User: The target is a DUF1330 domain-containing protein from Vibrio aestuarianus.

Target sequence: MYEFLVGLEVSNDEVYSDYRSAMKPILKSFGGSFGFDFVVSEVLLSEVDDPINRVFTIRFPSQTAAEAFFSDSEYLKIKAQYFDASVSHTTIISSYEKAT

Starting nanobody binder, numbered sequentially along the chain: QVQLVESGGGLVQPGGSLRLSCAASGSSSSFNVMGWYRQAPGEQRESVASMNRDGEASYADSVKGRFTISRDNAKNTVALQMNSLKPEDTAVYYCHALRIGRYSMDYYWGQGTQVTVSS

This is the structural model for those sequences.
């Protein structure tokens, strides 16, 4: 399994919720899933200056599957419609191989 | 700062061949994925072919066996060999790149090159 730990600055909760609903079927078709998913009450320490108010893990069967998902044409349409309108910043906190 | 520049488009008869090239400038590191999308008039942009750093390729069903993607990680270039071209391959072809960096995920697009297949 290949996993990303992601921090977001969500600027529009309703549109971001629409993004999650639209992207989940595509994510599943690449064997992907979410793990942990948190609303952040306060950032106490960060290596980046950008705000983070949402933190989650997203995982895939392999790095190849992740790369294919993030470059998928149907995903990119959904990203352009919902994610780009609702997320002002994305921080890839870490990515790593994870034992199944 | 990153720019993707396509070349090699043109007019060709059905059954002909073209080779598209794309060069990336403004980056010293290679991209996680490079590839090609196309858009015909009145249609949505669709994936044609992509390749990761390890050389693993993916193709749209409509082009399998006719198109071949290749890339040079050191030069940050990607190419698409298009054989047995059909009128339905007529579109603007866009170079695409994905970079997953230390703290970011970045998408890049070229301005496109026209491919016209006409009898």
């Amino acid at each position: 399994m290949y996993e990303f730990l992601v921090g977001l600055e969500v600027s529009n909760d309703e549109v971001y919720s629409d993004y999650r609903s639209a992207m989940k079927p595509i994510l599943k078709s690449f064997g992907g899933s979410f793990g942990f998913d948190f609303v952040v009450s306060e950032v106490l320490l960060s290596e980046v200056d950008d705000p983070i108010n949402r933190v989650f893990t997203i995982r895939f069967p392999s790095q190849t599957a992740a790369e294919a998902f993030f470059s998928d044409s149907e995903y990119l349409k959904i990203k352009a419609q919902y994610f780009d309108a609702s997320v002002s910043h994305t921080t890839i906190i870490s990515s790593y191989e994870k034992a199944t | 700062q990153v720019q993707l520049v396509e070349s090699g488009g043109g007019l060709v008869q059905p059954g002909g061949s073209l080779r598209l090239s794309c060069a990336a400038s403004g980056s010293s590191s290679s991209f996680n994925v490079m590839g090609w999308y196309r858009q015909a008039p009145g249609e949505q942009r669709e994936s044609v072919a992509s390749m990761n750093r390890d050389g693993e390729a993916s193709y749209a069903d409509s082009v399998k066996g006719r198109f071949t993607i290749s890339r040079d990680n050191a030069k940050n270039t990607v190419a698409l060999q298009m054989n047995s071209l059909k009128p339905e391959d007529t579109a603007v072809y866009y170079c695409h790149a994905l970079r997953i960096g230390r703290y970011s995920m970045d998408y890049y697009w070229g301005q496109g090159t026209q491919v016209t297949v006409s009898s």

Advisor: All structures and binding effects here are predicted by computation, not measured in a laboratory.

User: The first step mutates the binder's leucine 98 to tyrosine and isoleucine 100 to tyrosine, both in CDR3. Leu98 grazes the target's Glu67, Phe70 and Ser71, while Ile100 packs against its Phe4. Does this improve binding?

Advisor: No, predicted binding is far worse, and no reliable complex emerges. The aromatic rings may be too bulky here, though either mutation could be responsible.

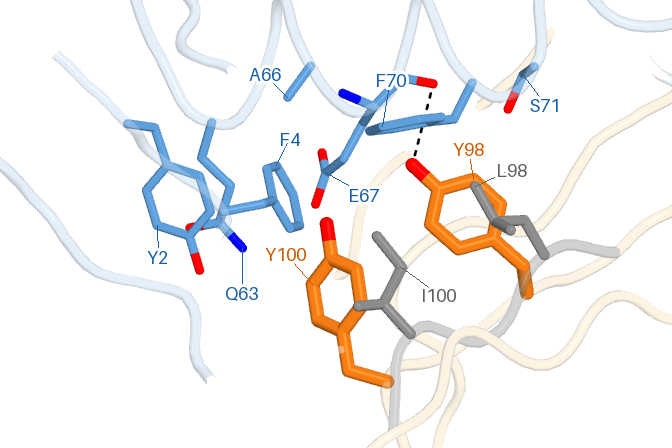
Leucine 98 to tyrosine and isoleucine 100 to tyrosine near target Phe4, Glu67 and Phe70, with old side chains gray, new ones orange and target residues blue. These views use one predicted model apiece and draw its polar contacts as dashes; the text follows the consensus of the predictions, so the two can differ.

User: Next come asparagine 52 to glutamine in CDR2 and tyrosine 107 to lysine in CDR3. Asn52 brushes target Thr64 and Glu67. Tyr107 hydrogen-bonds to the target's Phe70 backbone and lies against Phe70, Leu76 and Lys79. Could these cost the binder some grip?

Advisor: Yes, the predicted grip loosens drastically, leaving the binder's placement uncertain. A lysine near target Lys79 might be repelled, but the glutamine's effect can't be separated out.

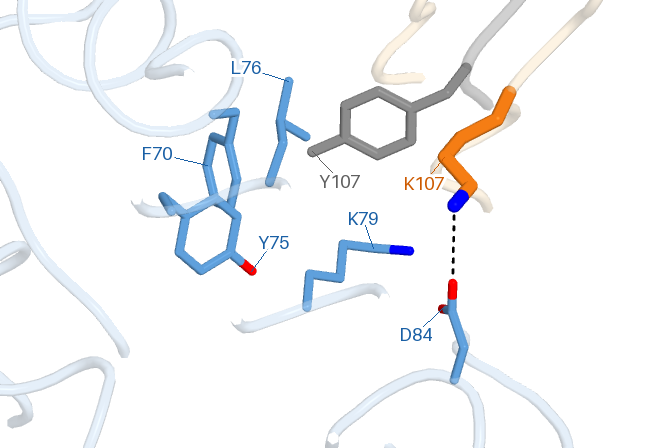
Tyrosine 107 to lysine beside target Phe70, Leu76 and Lys79.

User: Does leucine 98 to alanine alone improve complementarity, given that the leucine only skims target Glu67, Phe70 and Ser71?

Advisor: No, modelled binding worsens greatly, with no dependable pose. Those light contacts hardly explain such a loss. The leucine may fill space or support CDR3's shape in a way a methyl group cannot.

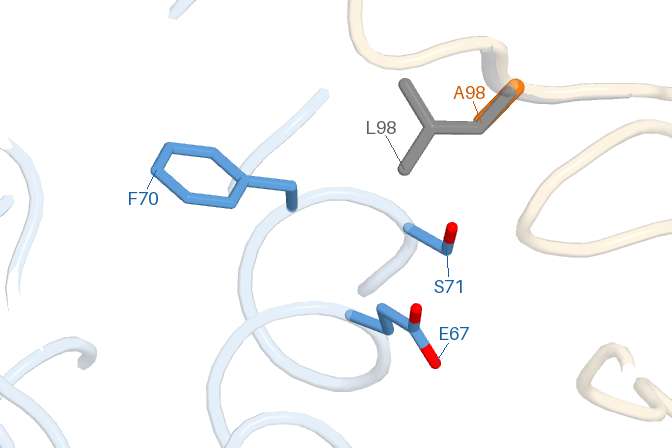
Leucine 98 to alanine, laid onto the parent's pose near target Glu67, Phe70 and Ser71.

User: Tell me whether asparagine 32 to threonine, glutamate 56 to histidine and tyrosine 107 to tryptophan affect binding. Asn32 in CDR1 packs and hydrogen-bonds with target Glu67, Glu56 in CDR2 grazes Thr64, and Tyr107 rests on Phe70, Leu76 and Lys79.

Advisor: They don't appear to: predicted binding is about the same, so the parent sequence stays. Trp107 reproduces the tyrosine's packing and backbone bond, and His56 still grazes target Thr64. Thr32 touches target Glu67 without the hydrogen bond, but binder Asn52 gains one there, perhaps compensating.

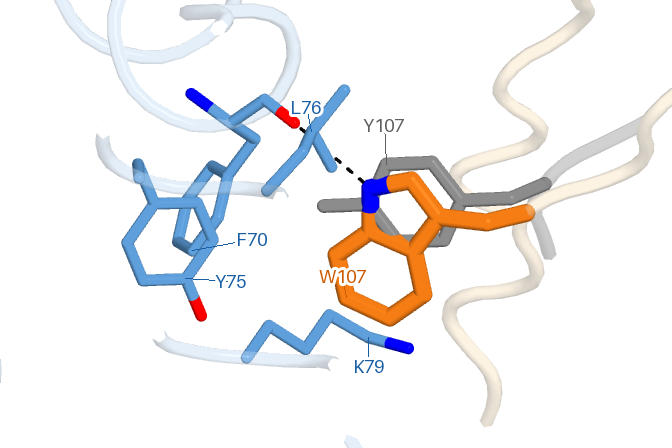
Tyrosine 107 to tryptophan beside target Phe70, Leu76 and Lys79.

User: Serine 104 in CDR3 has only slight contact with target Ile92. Is serine 104 to tryptophan a good or bad idea?

Advisor: Bad idea; predicted affinity drops steeply and the binder finds no convincing position. Its neighbor Tyr103 pairs backbone to backbone with target Ile92, and a bulky ring could obstruct that close approach.

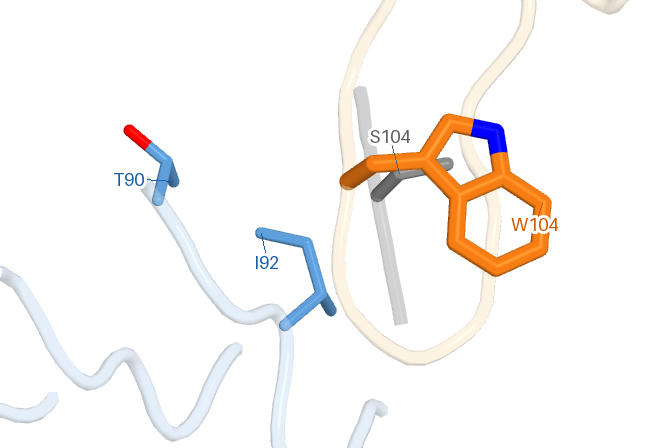
Serine 104 to tryptophan, laid onto the parent's pose near target Thr90 and Ile92.

User: Is the interaction likely to be reinforced by valine 33 to leucine, serine 58 to arginine and tyrosine 107 to histidine? Val33 in CDR1 packs against target Glu67, Ser58 in CDR2 makes no lasting contact, and Tyr107 meets Phe70, Leu76 and Lys79.

Advisor: Yes, it is predicted to be reinforced, and this becomes the parent sequence. Arg58 reaches target Ala68, Leu33 lightly touches Glu67 and Ser71, and binder Leu98 now packs against Glu67. His107 keeps the bond to the target's Phe70 backbone with less packing. Arginine's longer reach may help, but no mutation can take sole credit.

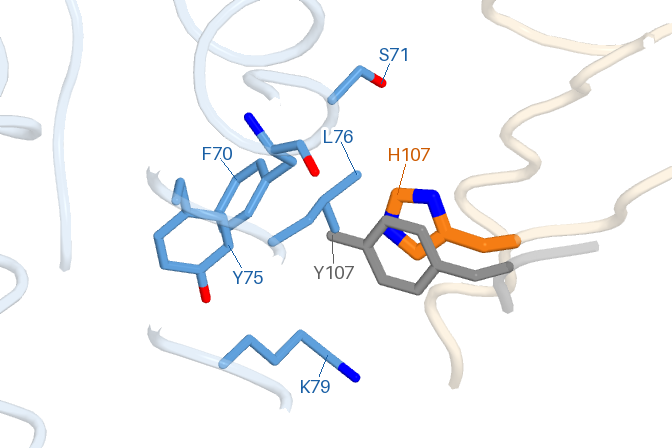
Tyrosine 107 to histidine near target Phe70, Leu76 and Lys79.

User: Binder Arg58 now rests on target Ala68, and Arg102 in CDR3 forms a salt bridge with target Glu47. Do arginine 58 to valine and arginine 102 to tryptophan improve binding?

Advisor: No, computed binding is much worse, without a trustworthy pose. Valine probably falls short of Ala68 and tryptophan cannot form the salt bridge, so either loss could matter.

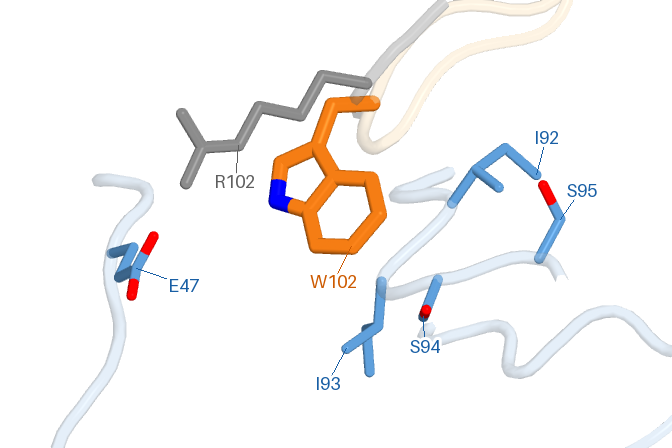
Arginine 102 to tryptophan, laid onto the parent's pose near target Glu47 and Ile92.

User: Could arginine 58 to alanine with serine 104 to alanine cost some grip? The old side chains lean on target Ala68 and graze Ile92, respectively.

Advisor: Yes, the modelled grip loosens greatly. Ala58 has no stable contact, while Ala104 grazes target Ile92 as before. That points toward the missing arginine, although the serine's hydroxyl might matter too.

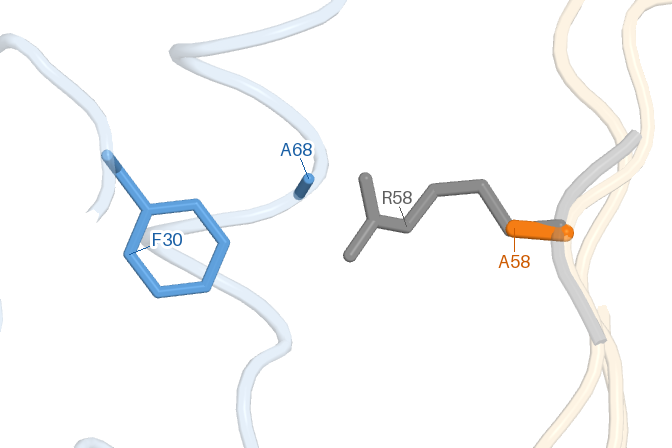
Arginine 58 to alanine near target Phe30 and Ala68.

User: Binder Tyr103 in CDR3 hydrogen-bonds to target Glu47, packs against Glu47, Val48 and Thr91, and pairs with the Ile92 backbone. Does tyrosine 103 to threonine improve complementarity?

Advisor: No, predicted binding worsens. Thr103 only brushes target Val48, Thr90, Thr91 and Ile92, with neither hydrogen bond retained, and binder Leu98 stops packing against Glu67. Threonine has a hydroxyl but apparently lacks the ring's reach and surface.

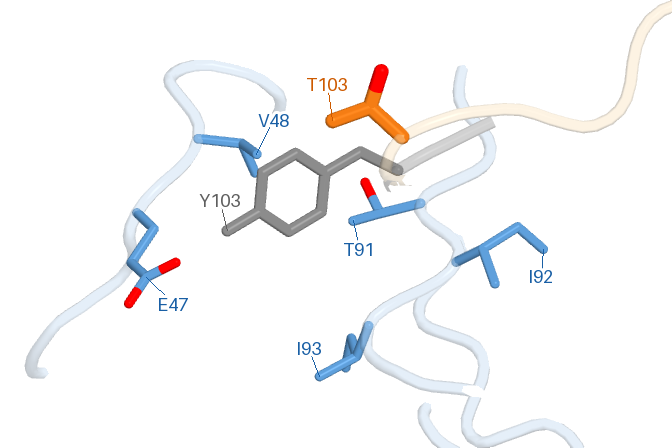
Tyrosine 103 to threonine among target Glu47, Val48, Thr91 and Ile92.

User: Tell me whether arginine 58 to glutamine and leucine 98 to glutamine affect binding. In the parent sequence they pack against target Ala68 and Glu67, respectively.

Advisor: They seem to: predicted binding weakens sharply, and no clear pose remains. Glutamine lacks arginine's length and charge and is more polar than leucine, so both sites may suffer.

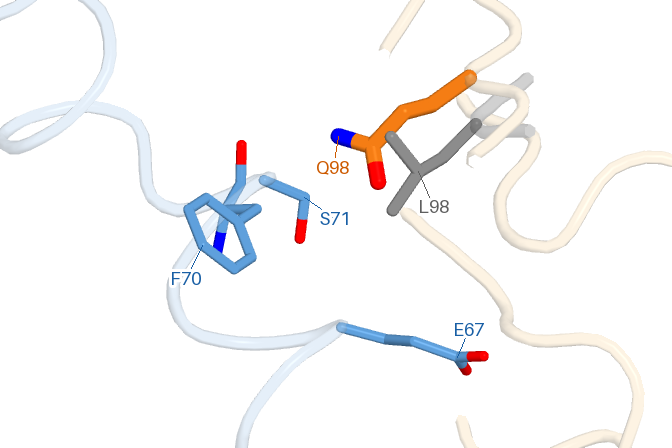
Leucine 98 to glutamine near target Glu67, Phe70 and Ser71.

User: What about tyrosine 103 to isoleucine, at the residue touching target Glu47, Val48, Thr91 and Ile92: good idea or bad?

Advisor: Bad idea; computed affinity falls. Ile103 keeps the backbone bond to target Ile92 but loses the packing and the Glu47 hydrogen bond. Binder Arg102 also loses its salt bridge to Glu47. Together with the threonine result, this suggests the site needs the long aromatic side chain, perhaps with its hydroxyl.

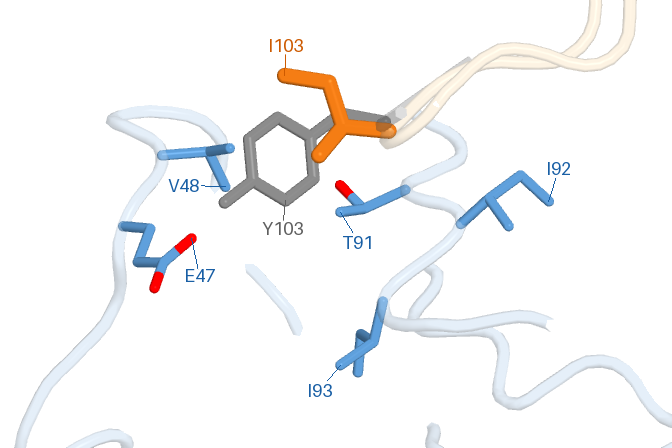
Tyrosine 103 to isoleucine among target Glu47, Val48, Thr91 and Ile92.

User: Are leucine 98 to aspartate and glycine 101 to aspartate likely to reinforce the interaction? Leu98 sits against target Glu67, and Gly101 in CDR3 has no consistent contact.

Advisor: No, the prediction has it severely undermined, with no settled complex. Asp98 would put a negative charge beside target Glu67, and replacing glycine could restrict the loop's backbone. Either is a plausible cause.

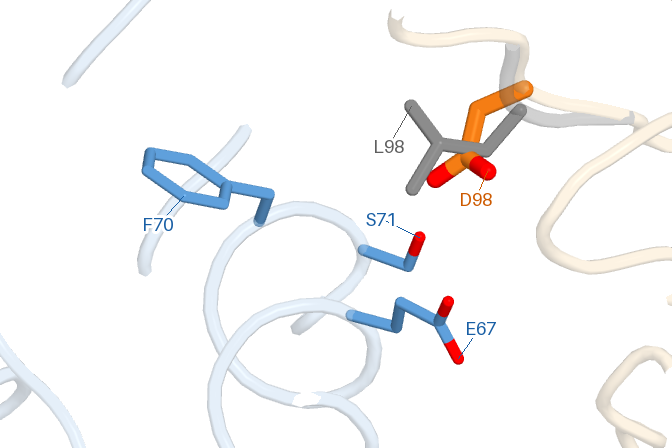
Leucine 98 to aspartate, laid onto the parent's pose near target Glu67, Phe70 and Ser71.

User: This step combines asparagine 32 to phenylalanine, glycine 101 to serine and serine 104 to asparagine. Asn32 packs and hydrogen-bonds with target Glu67, Gly101 has no regular partner, and Ser104 skims target Ile92. Does binding improve?

Advisor: No, it is predicted to be far worse, and the binder can't be placed reliably. Phenylalanine cannot supply the side-chain hydrogen bond, but Thr32 also lacked it in a neutral step. Added bulk or a disturbed CDR3 seems more likely.

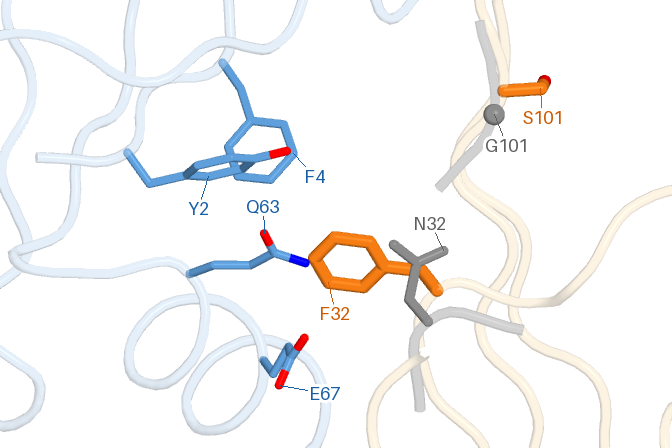
Asparagine 32 to phenylalanine and glycine 101 to serine near target Phe4, Gln63 and Glu67.

User: Could isoleucine 100 to leucine, where the binder packs against target Phe4, cost some grip?

Advisor: No, the predicted grip tightens, and Leu100 joins the parent sequence. It packs against the same Phe4, so the contacts don't explain the gain. Moving the branch farther from the backbone may let an equally sized hydrophobic group fit the ring better.

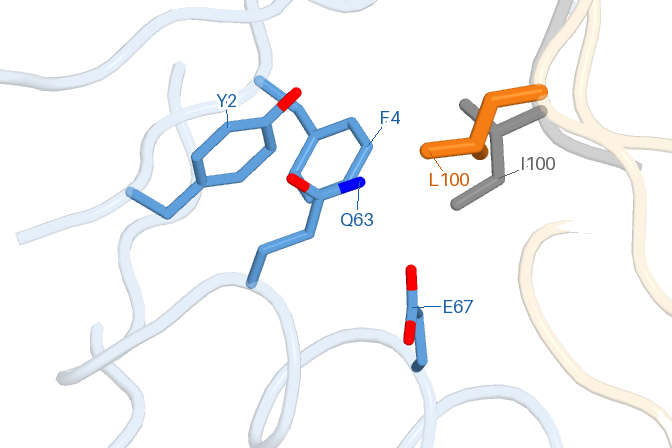
Isoleucine 100 to leucine beside target Phe4.

User: Do serine 30 to glycine and glutamate 56 to valine improve complementarity? Ser30 in CDR1 has no persistent contact, and Glu56 currently hydrogen-bonds to target Thr64.

Advisor: Yes, modelled binding improves, and both mutations enter the parent sequence. Gly30 still has no steady partner and Val56 just grazes target Thr64, while binder Asn52 gains a hydrogen bond to Glu67. Removing a negative charge near that target glutamate may help, though the glycine could also contribute.

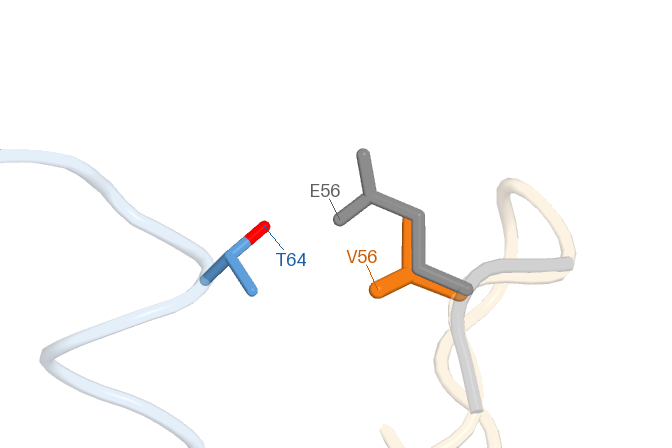
Glutamate 56 to valine beside target Thr64.

User: Tell me whether leucine 98 to serine, tyrosine 103 to proline and serine 104 to arginine affect binding. Leu98 packs against target Glu67. Tyr103 bonds to Glu47 and the Ile92 backbone and contacts Val48 and Ile93, while Ser104 brushes Ile92.

Advisor: They seem to: computed binding weakens drastically, with no credible pose. Proline lacks both the ring hydroxyl and a backbone NH for strand pairing. The other two positions have also proved sensitive on their own, so blame can't be assigned.

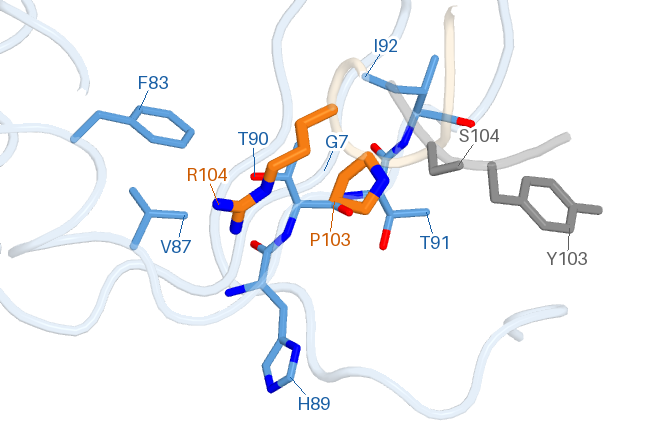
Tyrosine 103 to proline and serine 104 to arginine, laid onto the parent's pose near target Thr90, Thr91 and Ile92.

User: Valine 56 to serine with histidine 107 to methionine: good or bad idea? Val56 grazes target Thr64, and His107 now only lightly meets Phe70, Ser71 and Leu76.

Advisor: Bad idea; expected affinity drops. Met107 packs against target Phe70 and Leu76, and binder Asn32, Leu33 and Tyr37 gain contacts with target Glu67, Ser71 and Ser73, respectively. However, Ser56 slips away from target Thr64, and binder Asn52 loses its hydrogen bond there. Those CDR2 losses may outweigh the additions.

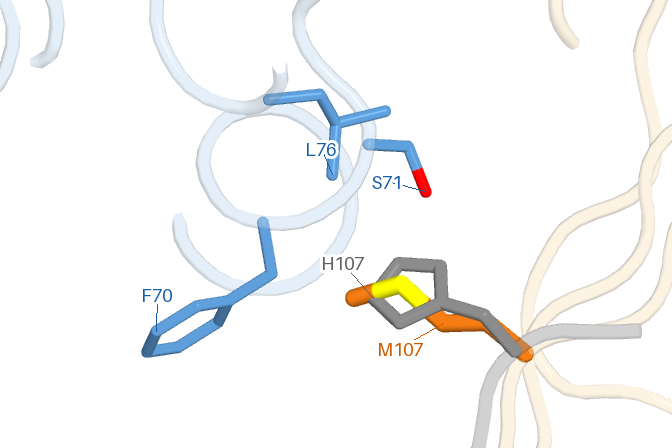
Histidine 107 to methionine beside target Phe70, Ser71 and Leu76.

User: Is the interaction likely to be reinforced by asparagine 32 to tyrosine, valine 56 to threonine and methionine 105 to leucine? Asn32 now only brushes target Gln63 and Glu67, Val56 grazes Thr64, and Met105 in CDR3 packs against Phe4 and Phe70.

Advisor: No, it is predicted to be badly undermined. Tyr32 packs against target Gln63 and Glu67, Thr56 against Thr64, and binder Tyr103 gains Thr91. Leu105 contacts target Phe70 and Ile92, but both it and binder Leu100 lose Phe4. Losing that hydrophobic packing may be the cost, though which mutation causes it is unclear.

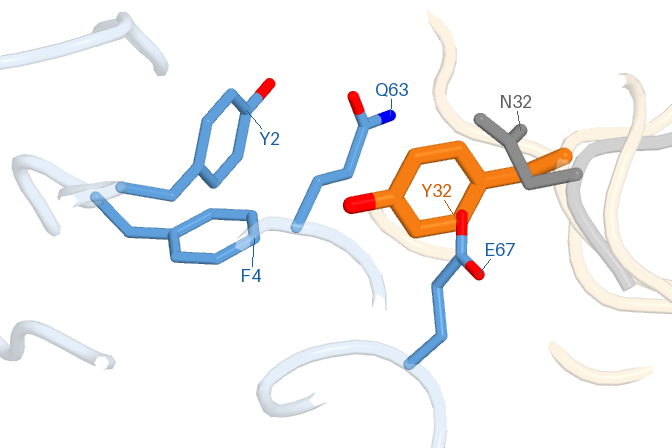
Asparagine 32 to tyrosine near target Phe4, Gln63 and Glu67.

User: Which design comes out best, and what does this target want from a binder?

Advisor: The best is the current parent sequence: QVQLVESGGGLVQPGGSLRLSCAASGSSSGFNLMGWYRQAPGEQRESVASMNRDGVARYADSVKGRFTISRDNAKNTVALQMNSLKPEDTAVYYCHALRLGRYSMDHYWGQGTQVTVSS

It carries Gly30, Leu33, Val56, Arg58, Leu100 and His107. Its predicted binding is far better than the starting nanobody's, with a confidently modelled interface.

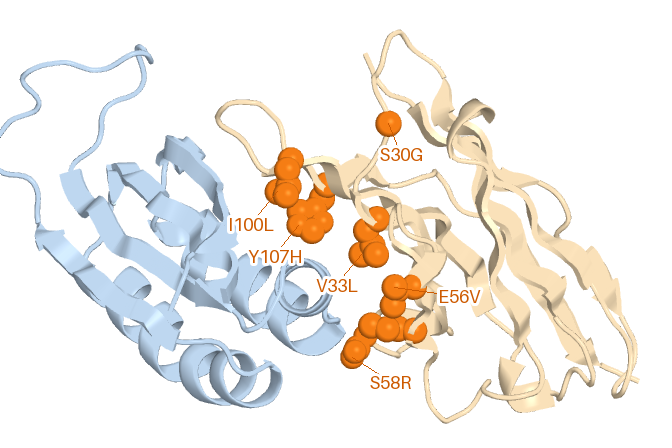
The final complex, with the target pale blue, the binder pale orange and side chains that differ from the start as orange spheres.

The predictions favor a CDR3 that covers target Phe4 and Phe70 with medium-sized hydrophobic side chains: Leu100 on Phe4 and Met105 on both. They favor tyrosine at binder position 103, pairing with the target's Ile92 backbone, packing against Val48 and Ile93, and hydrogen-bonding to Glu47, with positive Arg102 alongside for the salt bridge.

Along the target's helical surface, they favor binder Leu33 and Leu98 against Glu67, polar Asn52 bonding to Thr64 and Glu67, and long Arg58 reaching Ala68, although Arg58 is never changed alone. The binder's unmutated framework completes the interface, with Tyr37 bonding to the target's Ser71 backbone, Ser47 to Ser73, Tyr37 and Trp109 resting on Leu76, and Gln44 on Lys77.

Binder position 107 accommodates tyrosine, tryptophan or histidine in the combinations tried. The predictions argue against shrinking Leu98, replacing Tyr103 or putting a bulky residue at 104 and, less directly, against shortening Arg58, replacing Gly101 or placing an aromatic ring at 32.